Designing a minibinder for a Chitinimonas tetratricopeptide repeat protein

How can a small helical protein cover a surface where oily side chains lie among charged ones? Nonpolar groups favor burial, while charges need water or a partner. This site on a tetratricopeptide repeat protein from Chitinimonas poses that problem for a 64-residue minibinder. Every structure and binding outcome here is computed, not measured.

Target sequence: MGPWPGAAAVGEPLSSDTIRLLTEIGFAAAGRGLMAEAETIFSGLALLRPEAAFPYIGLAITRLNAGQPDEAVRVLERDGLSRCPGNIEIRVFLGLALRLARRGSESDKILLAVLAEAADHDAARLARALLGSP

Starting binder: MTEEELRELMERKAEENPIARAIYDVTGGNAELAMSILALVERFIERAGDGDDERERERERERE

The predicted pose of the binder on its target:
């Protein structure tokens, strides 16, 4: 039996199933209002996968659910785009966060740039929906 | 799909799935927007366990 669930052995990576489960749990915690727990999970995932975009998007969603859209903007802009420069998904979620922070002009500029660069990206559908939204 | 059908689908998803709940709440109950975001989030979860990152780490170790 593995005696300590939070103690992956030094030098052993977490399995892909474990990382997927932690990601699911992080988003679930955000939806249940367990903000500290969600933040802990996504911050840990960002350390484990520093080039992946999803932990920063998870942190941003956690902040948006807490009614803190300016904090979500900071996470995506400062942390997410620093580690993942130019990432389309982070930029689209930044556009969402800016809109919720009542910074619609900034949001429009970012979302239009996404569409000019990557109209065929999966996230482009969300960018279009946000631009068509009041 | 009609707007009513989409709303009912999102409400059902949000009752059964905390991730869908989080997304639906963030959008203020906008089912169309929530579906778009949820699809991206589900792809993030799928990619979070992707072996591509693990394969790249293995290649780095092999070069040493």
């Amino acid at each position: 039996m593995g005696p300590w669930p939070g103690a992956a052995a030094v030098g052993e990576p977490l399995s892909s199933d474990t990382i997927r489960l932690l990601t699911e749990i992080g988003f679930a915690a955000a939806g249940r209002g367990l903000m500290a727990e969600a933040e802990t999970i996504f911050s840990g995932l960002a350390l484990l996968r520093p080039e992946a975009a999803f932990p920063y998007i998870g942190l941003a969603i956690t902040r948006l659910n807490a009614g803190q859209p300016d904090e979500a903007v900071r996470v995506l802009e400062r942390d997410g785009l620093s580690r993942c420069p130019g990432n389309i998904e982070i930029r689209v979620f930044l556009g969402l966060a800016l809109r919720l922070a009542r910074r619609g002009s900034e949001s429009d500029k970012i979302l239009l740039a996404v569409l000019a660069e990557a109209a065929d990206h999966d996230a482009a559908r969300l960018a279009r929906a946000l631009l068509g939204s009041p | 799909m009609t707007e009513e059908e989409l709303r009912e689908l999102m409400e059902r998803k949000a009752e059964e799935n905390p991730i869908a709940r989080a997304i639906y709440d963030v959008t203020g109950g906008n089912a169309e927007l929530a579906m778009s975001i949820l699809a991206l989030v589900e792809r993030f979860i799928e990619r979070a366990g992707d072996g591509d990152d693990e394969r790249e780490r293995e290649r780095e170790r092999e070069r040493e």

All changes are made in the binder. Each design is built from, and compared with, the best so far, called the reference. At first this is the starting binder.

Q: R21, in the binder's second helix, only grazes target G31. True or false: R21H is predicted to cost some binding.

A: False; predicted binding is retained. H21 has no steady target contact, and nearby contacts shuffle with little net effect. The arginine probably contributes little. The reference stays.

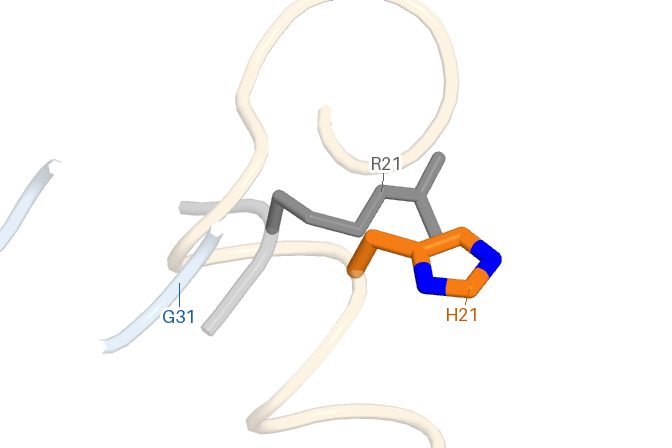
R21H near target G31, with the old side chain gray, the new one orange and target residues blue, as in all close-ups. The close-ups each come from a single predicted structure, whose polar contacts are dashed; the description keeps to bonds found in a majority of the models.

Q: E54, in the binder's fourth helix, has no steady target contact. Does E54D make the binder attach better?

A: No, it is predicted to attach about as before. D54 keeps the charge on a shorter side chain and also stays clear of the target. The change is not kept.

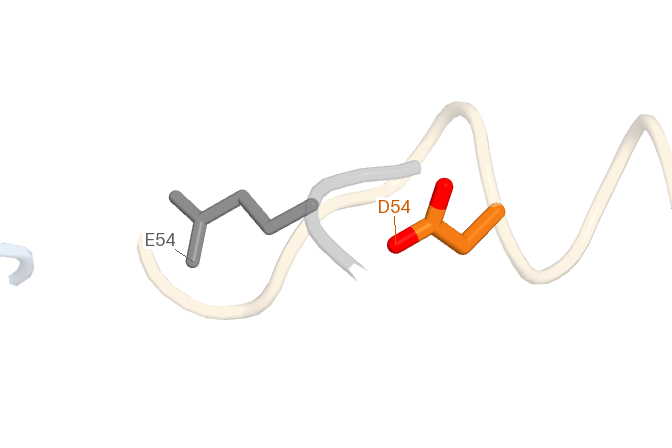
E54D, with the old binder laid onto the new pose and no target residue close enough to draw.

Q: Neighboring binder D53 also lacks a lasting contact. What is the net effect of D53Q?

A: No net effect is predicted. Neutral Q53 finds no steady partner either, suggesting that this charge matters little to the interface. The reference stays.

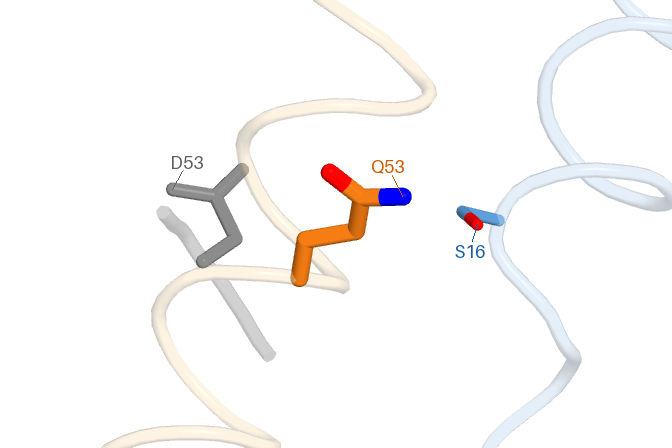
D53Q near target S16, with the old binder laid onto the new pose.

Q: E54R reverses the charge at a binder position that does not engage the target. Can I order it without worrying about losing binding?

A: Yes, predicted binding holds steady. R54 forms no lasting contact, and distance from the target probably explains why either charge is tolerated. The change is set aside.

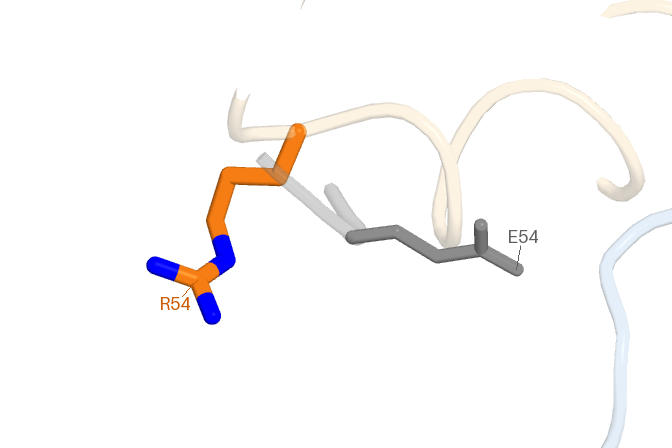
E54R, with the old binder laid onto the new pose and no target residue near enough to show.

Q: R43, in the binder's third helix, rests against target D122 in a salt bridge. True or false: R43D is expected to weaken binding.

A: False; computed binding is retained, although D43 puts a like charge beside target D122. Binder D50 gains a salt bridge with target R20, and the backbone of binder A22 a hydrogen bond with target N65. These may compensate, or the original bridge may be worth little. The reference stays.

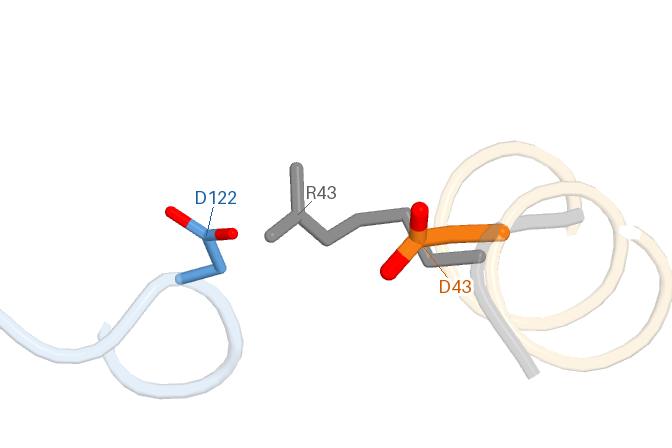
R43D beside target D122.

Q: E46, in the binder's third helix, brushes target R20. Does the binder attach better after E46L?

A: No, modelled binding is about as before. L46 makes a backbone hydrogen bond with target R20, which needs no particular side chain, while binder A48 loses touch with target T23. The change is not kept.

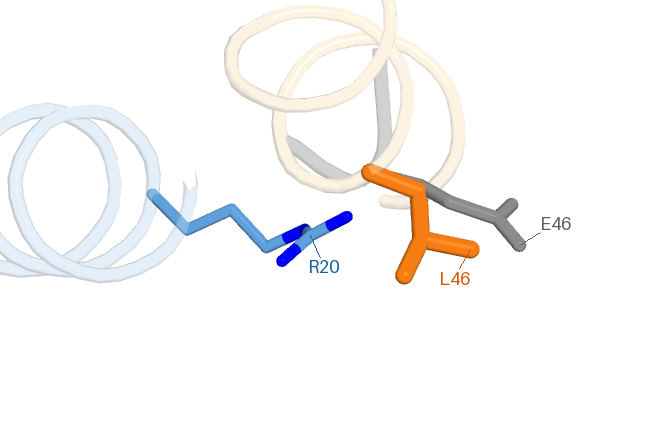
E46L beside target R20.

Q: Binder R21 skims target G31, and V41, in the third helix, leans on target F27. What is the net effect of R21I/V41G?

A: A net loss in predicted binding, with no reliable placement on the target. Glycine removes a nonpolar side chain and tends to loosen helices, making V41G the likelier cause, but neither change is tested alone. The reference stays.

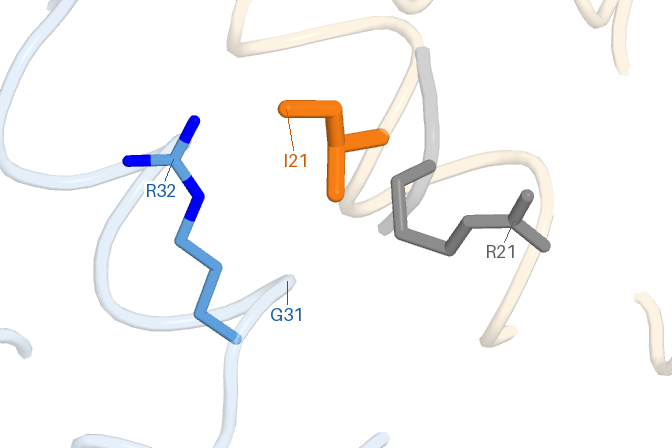
The R21I change of this pair, near target G31 and R32.

Q: L40, in the binder's third helix, nestles among target F93, D122, A123 and L126. Can I order L40P without risking binding?

A: No, predicted binding drops, and the pose becomes uncertain. Proline lacks both leucine's reach and the backbone NH needed for a helical hydrogen bond, so it probably disturbs the main contact helix. The change is discarded.

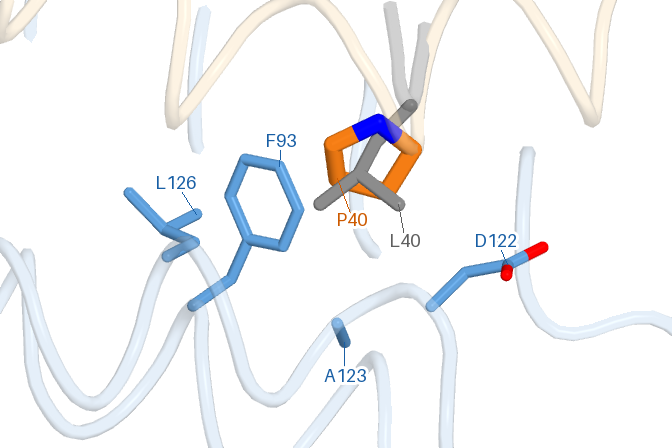
L40P laid onto the earlier design's pose, with target F93, D122, A123 and L126.

Q: A22, in the binder's second helix, lightly touches target F27, A30, G31 and N65. True or false: A22F is predicted to cost binding.

A: False; it gains predicted binding. F22 lies against target G31, I61, L64 and N65, and binder V26 shifts from target L64 and N65 to L100. Binder I37 also picks up target L96. The ring seems to cover nonpolar surface that alanine cannot reach. This design becomes the reference.

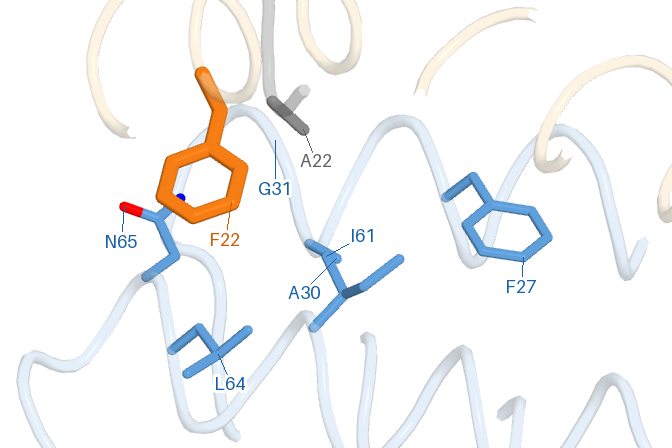
A22F among target F27, A30, G31, I61, L64 and N65.

Q: S36, in the binder's third helix, sits against target L126. Does S36E make the binder attach better?

A: Yes, it is predicted to attach much better. E36 keeps the contact with target L126 and adds both packing and a salt bridge with target R125. Glutamate likely suits this boundary because its methylene groups can lie on leucine while its charged tip meets arginine. The new reference carries A22F/S36E.

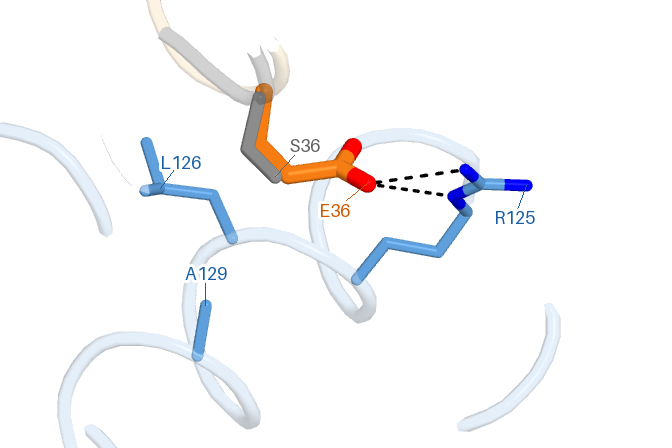
S36E with target R125, L126 and A129.

Q: Binder E36 now contacts target L126 and pairs with R125. What is the net effect of E36W?

A: A large net loss in computed binding, and no dependable pose. Tryptophan cannot form the salt bridge, and its bulk may not fit here, though that cannot be confirmed without a pose. E36 stays.

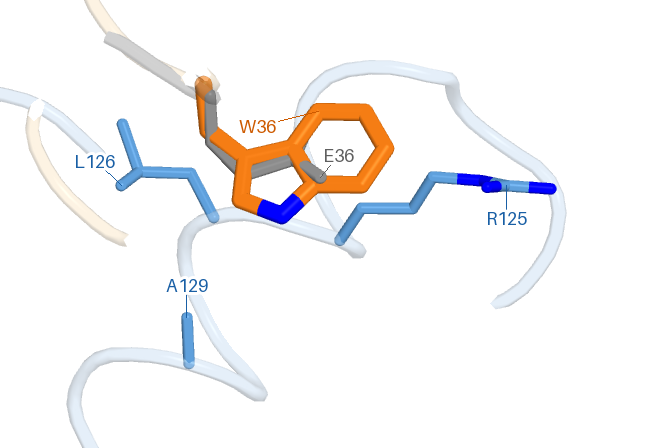
E36W near target R125, L126 and A129.

Q: In the reference, binder F22 touches target I61, L64 and N65. Can I order F22A and expect binding to last?

A: No, predicted binding drops sharply. A22 reaches only target G31. Binder V26 returns to target L64 and N65, leaving L100, and binder I37 loses target L96. This reversal supports the idea that the ring fills useful space, even with E36 present. F22 stays.

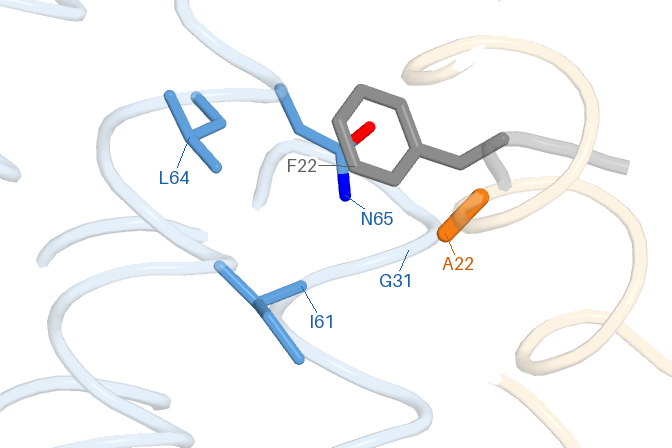
F22A with target G31, I61, L64 and N65.

Q: I37, in the binder's third helix, fits against target F93, L96 and L126. True or false: I37L is expected to cost binding.

A: True, much predicted binding is lost, and the binder has no trustworthy placement. Leucine is the same size as isoleucine but branches farther from the backbone, so this spot may demand a particular shape. The reference stays.

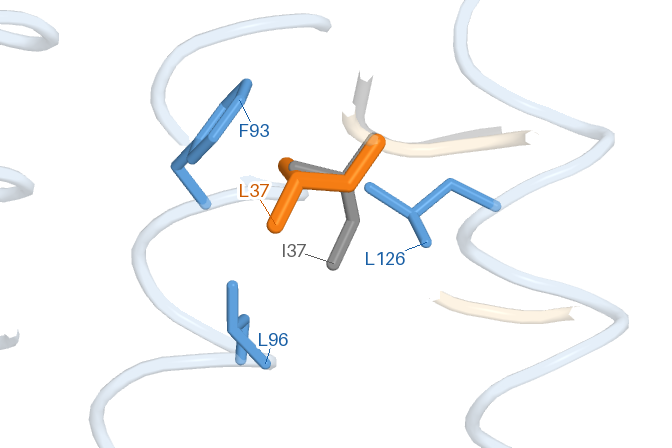
I37L near target F93, L96 and L126.

Q: Binder I37 contacts target F93, L96 and L126, and E46 now makes a backbone hydrogen bond with target R20. Does I37A/E46F attach better?

A: No, it is predicted to attach far less well. A37 only grazes target F93 and L126, and F46 merely brushes target R20. Lost packing at binder position 37 is a plausible cause, since position 46 accepted leucine earlier, but the two effects are not separated. Neither change is kept.

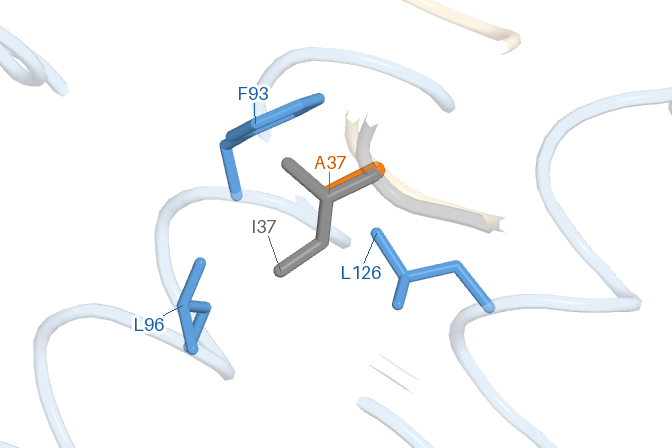
The I37A change of this pair, with target F93, L96 and L126.

Q: In the binder's third helix, L33 rests on target A129 and L130, and G49 makes a backbone hydrogen bond with target S16. What is the net effect of L33W/G49T?

A: A large net loss in predicted binding. Yet W33 keeps the old contacts, reaches target R99 and S133, and hydrogen bonds to S133 and the backbone of A129. T49 touches target S16 without the hydrogen bond, while binder F22 loses target L64 and binder V26 loses target L100. These displacements may outweigh the additions, but neither change can be singled out. The reference stays.

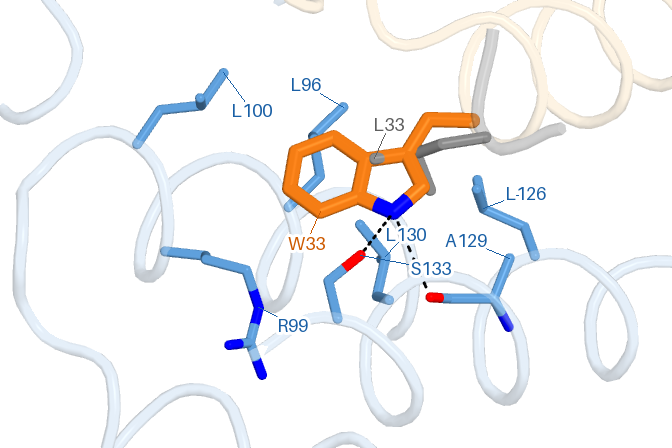
The L33W change of this pair, with target residues including R99, A129, L130 and S133.

Q: Binder L40 sits against target F93, A123 and L126 in the reference. Can I order L40I without worrying about binding?

A: No, predicted binding drops. I40 touches the same residues, but binder F44 loses target F93. Branching next to the backbone may upset the neighboring fit. As with proline, leucine's shape appears hard to replace, and L40 stays.

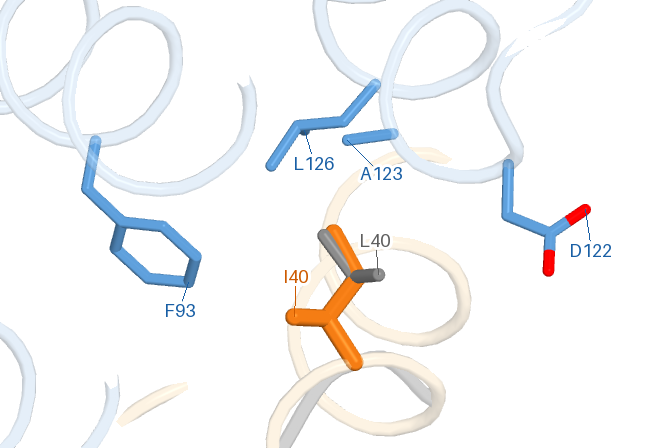
L40I with target F93, D122, A123 and L126.

Q: Binder E36 lies along target R125 and L126, forming a salt bridge with the arginine. True or false: E36D is predicted to cost binding.

A: True, and the predicted loss is large. D36 keeps the salt bridge but no longer reaches target L126. Charge alone seems insufficient: serine touches the leucine, aspartate pairs with the arginine, and glutamate does both. E36 stays.

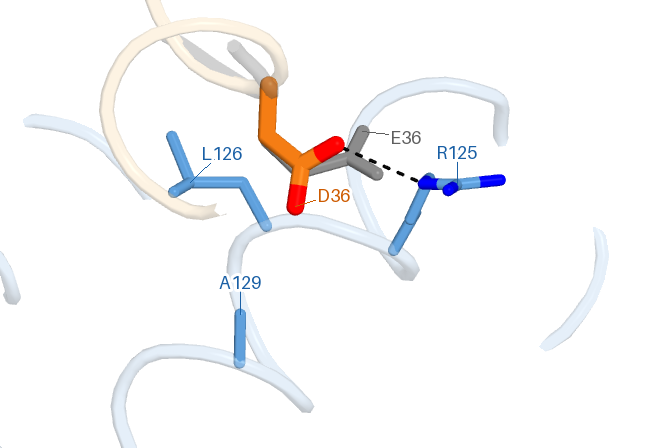
E36D with target R125, L126 and A129.

Q: Binder R43 forms a salt bridge with target D122, and R55, in the fourth helix, lies near the like charge of target R49. Does R43K/R55F attach better?

A: No, computed binding is about as before. K43 preserves the bridge, and F55 has no steady target contact. Removing the possible repulsion brings no evident benefit in this pair. The reference stays.

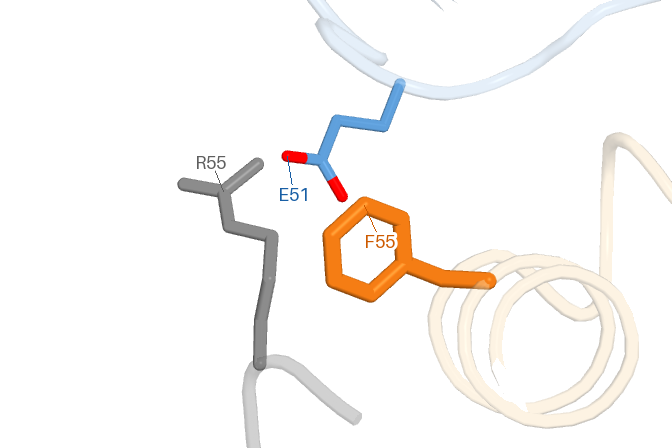
The R55F change of this pair near target E51, with the old binder laid onto the new pose.

Q: I19, in the binder's second helix, touches target F27, while M35, in the third, has no steady target contact. What is the net effect of I19L/M35F?

A: A net gain in predicted binding. L19 keeps target F27 and adds G31, which binder P18 gives up, and binder E32 now meets target A129. F35 stays off the target. Leucine may fit better, or phenylalanine may act through the binder's own fold; the pair does not tell us which. Both changes are kept.

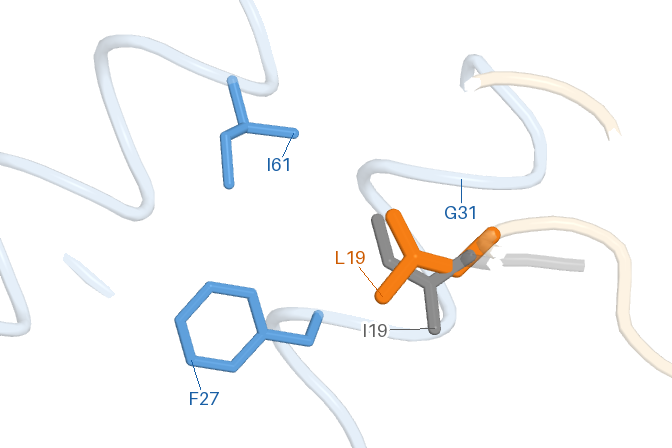
The I19L change of this pair, with target F27, G31 and I61.

The best design overall carries I19L/A22F/M35F/S36E. Its predicted binding is far better than the starting binder's, and its interface is modelled with confidence.

Final binder: MTEEELRELMERKAEENPLARFIYDVTGGNAELAFEILALVERFIERAGDGDDERERERERERE

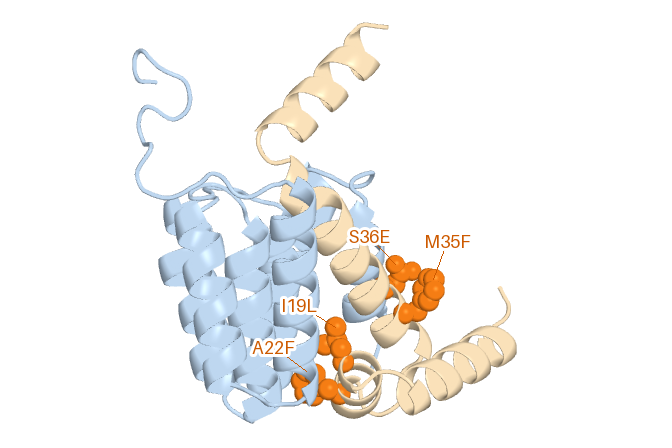
The final complex, with the target pale blue, the binder pale orange and side chains that differ from the start as orange spheres.

The predictions favor a closely fitted nonpolar core on the binder's third helix. Isoleucine at 37 meets target F93, L96 and L126, and leucine at 40 meets target F93, A123 and L126. Binder V41, F44, I45 and A48 extend that face across target T23, F27, F54 and I57, though none is changed on its own. Beside the core, binder position 36 does best with glutamate, which both touches target L126 and pairs with R125.

On the second helix, the predictions favor a large nonpolar side chain, phenylalanine, at 22 against target L64 and N65. Leucine at 19, over target F27 and G31, is supported only together with M35F. Binder positions 43, 53 and 54 tolerate altered charge, and 21 and 46 each accept a single substitution.

The changes to avoid, by these predictions, are exchanging leucine and isoleucine at binder position 37 or 40, proline at 40, alanine at 22, and aspartate or tryptophan at 36. R21I/V41G, I37A/E46F and L33W/G49T are disfavored as pairs. At this site, side-chain shape and reach appear to matter more than simply adding contacts.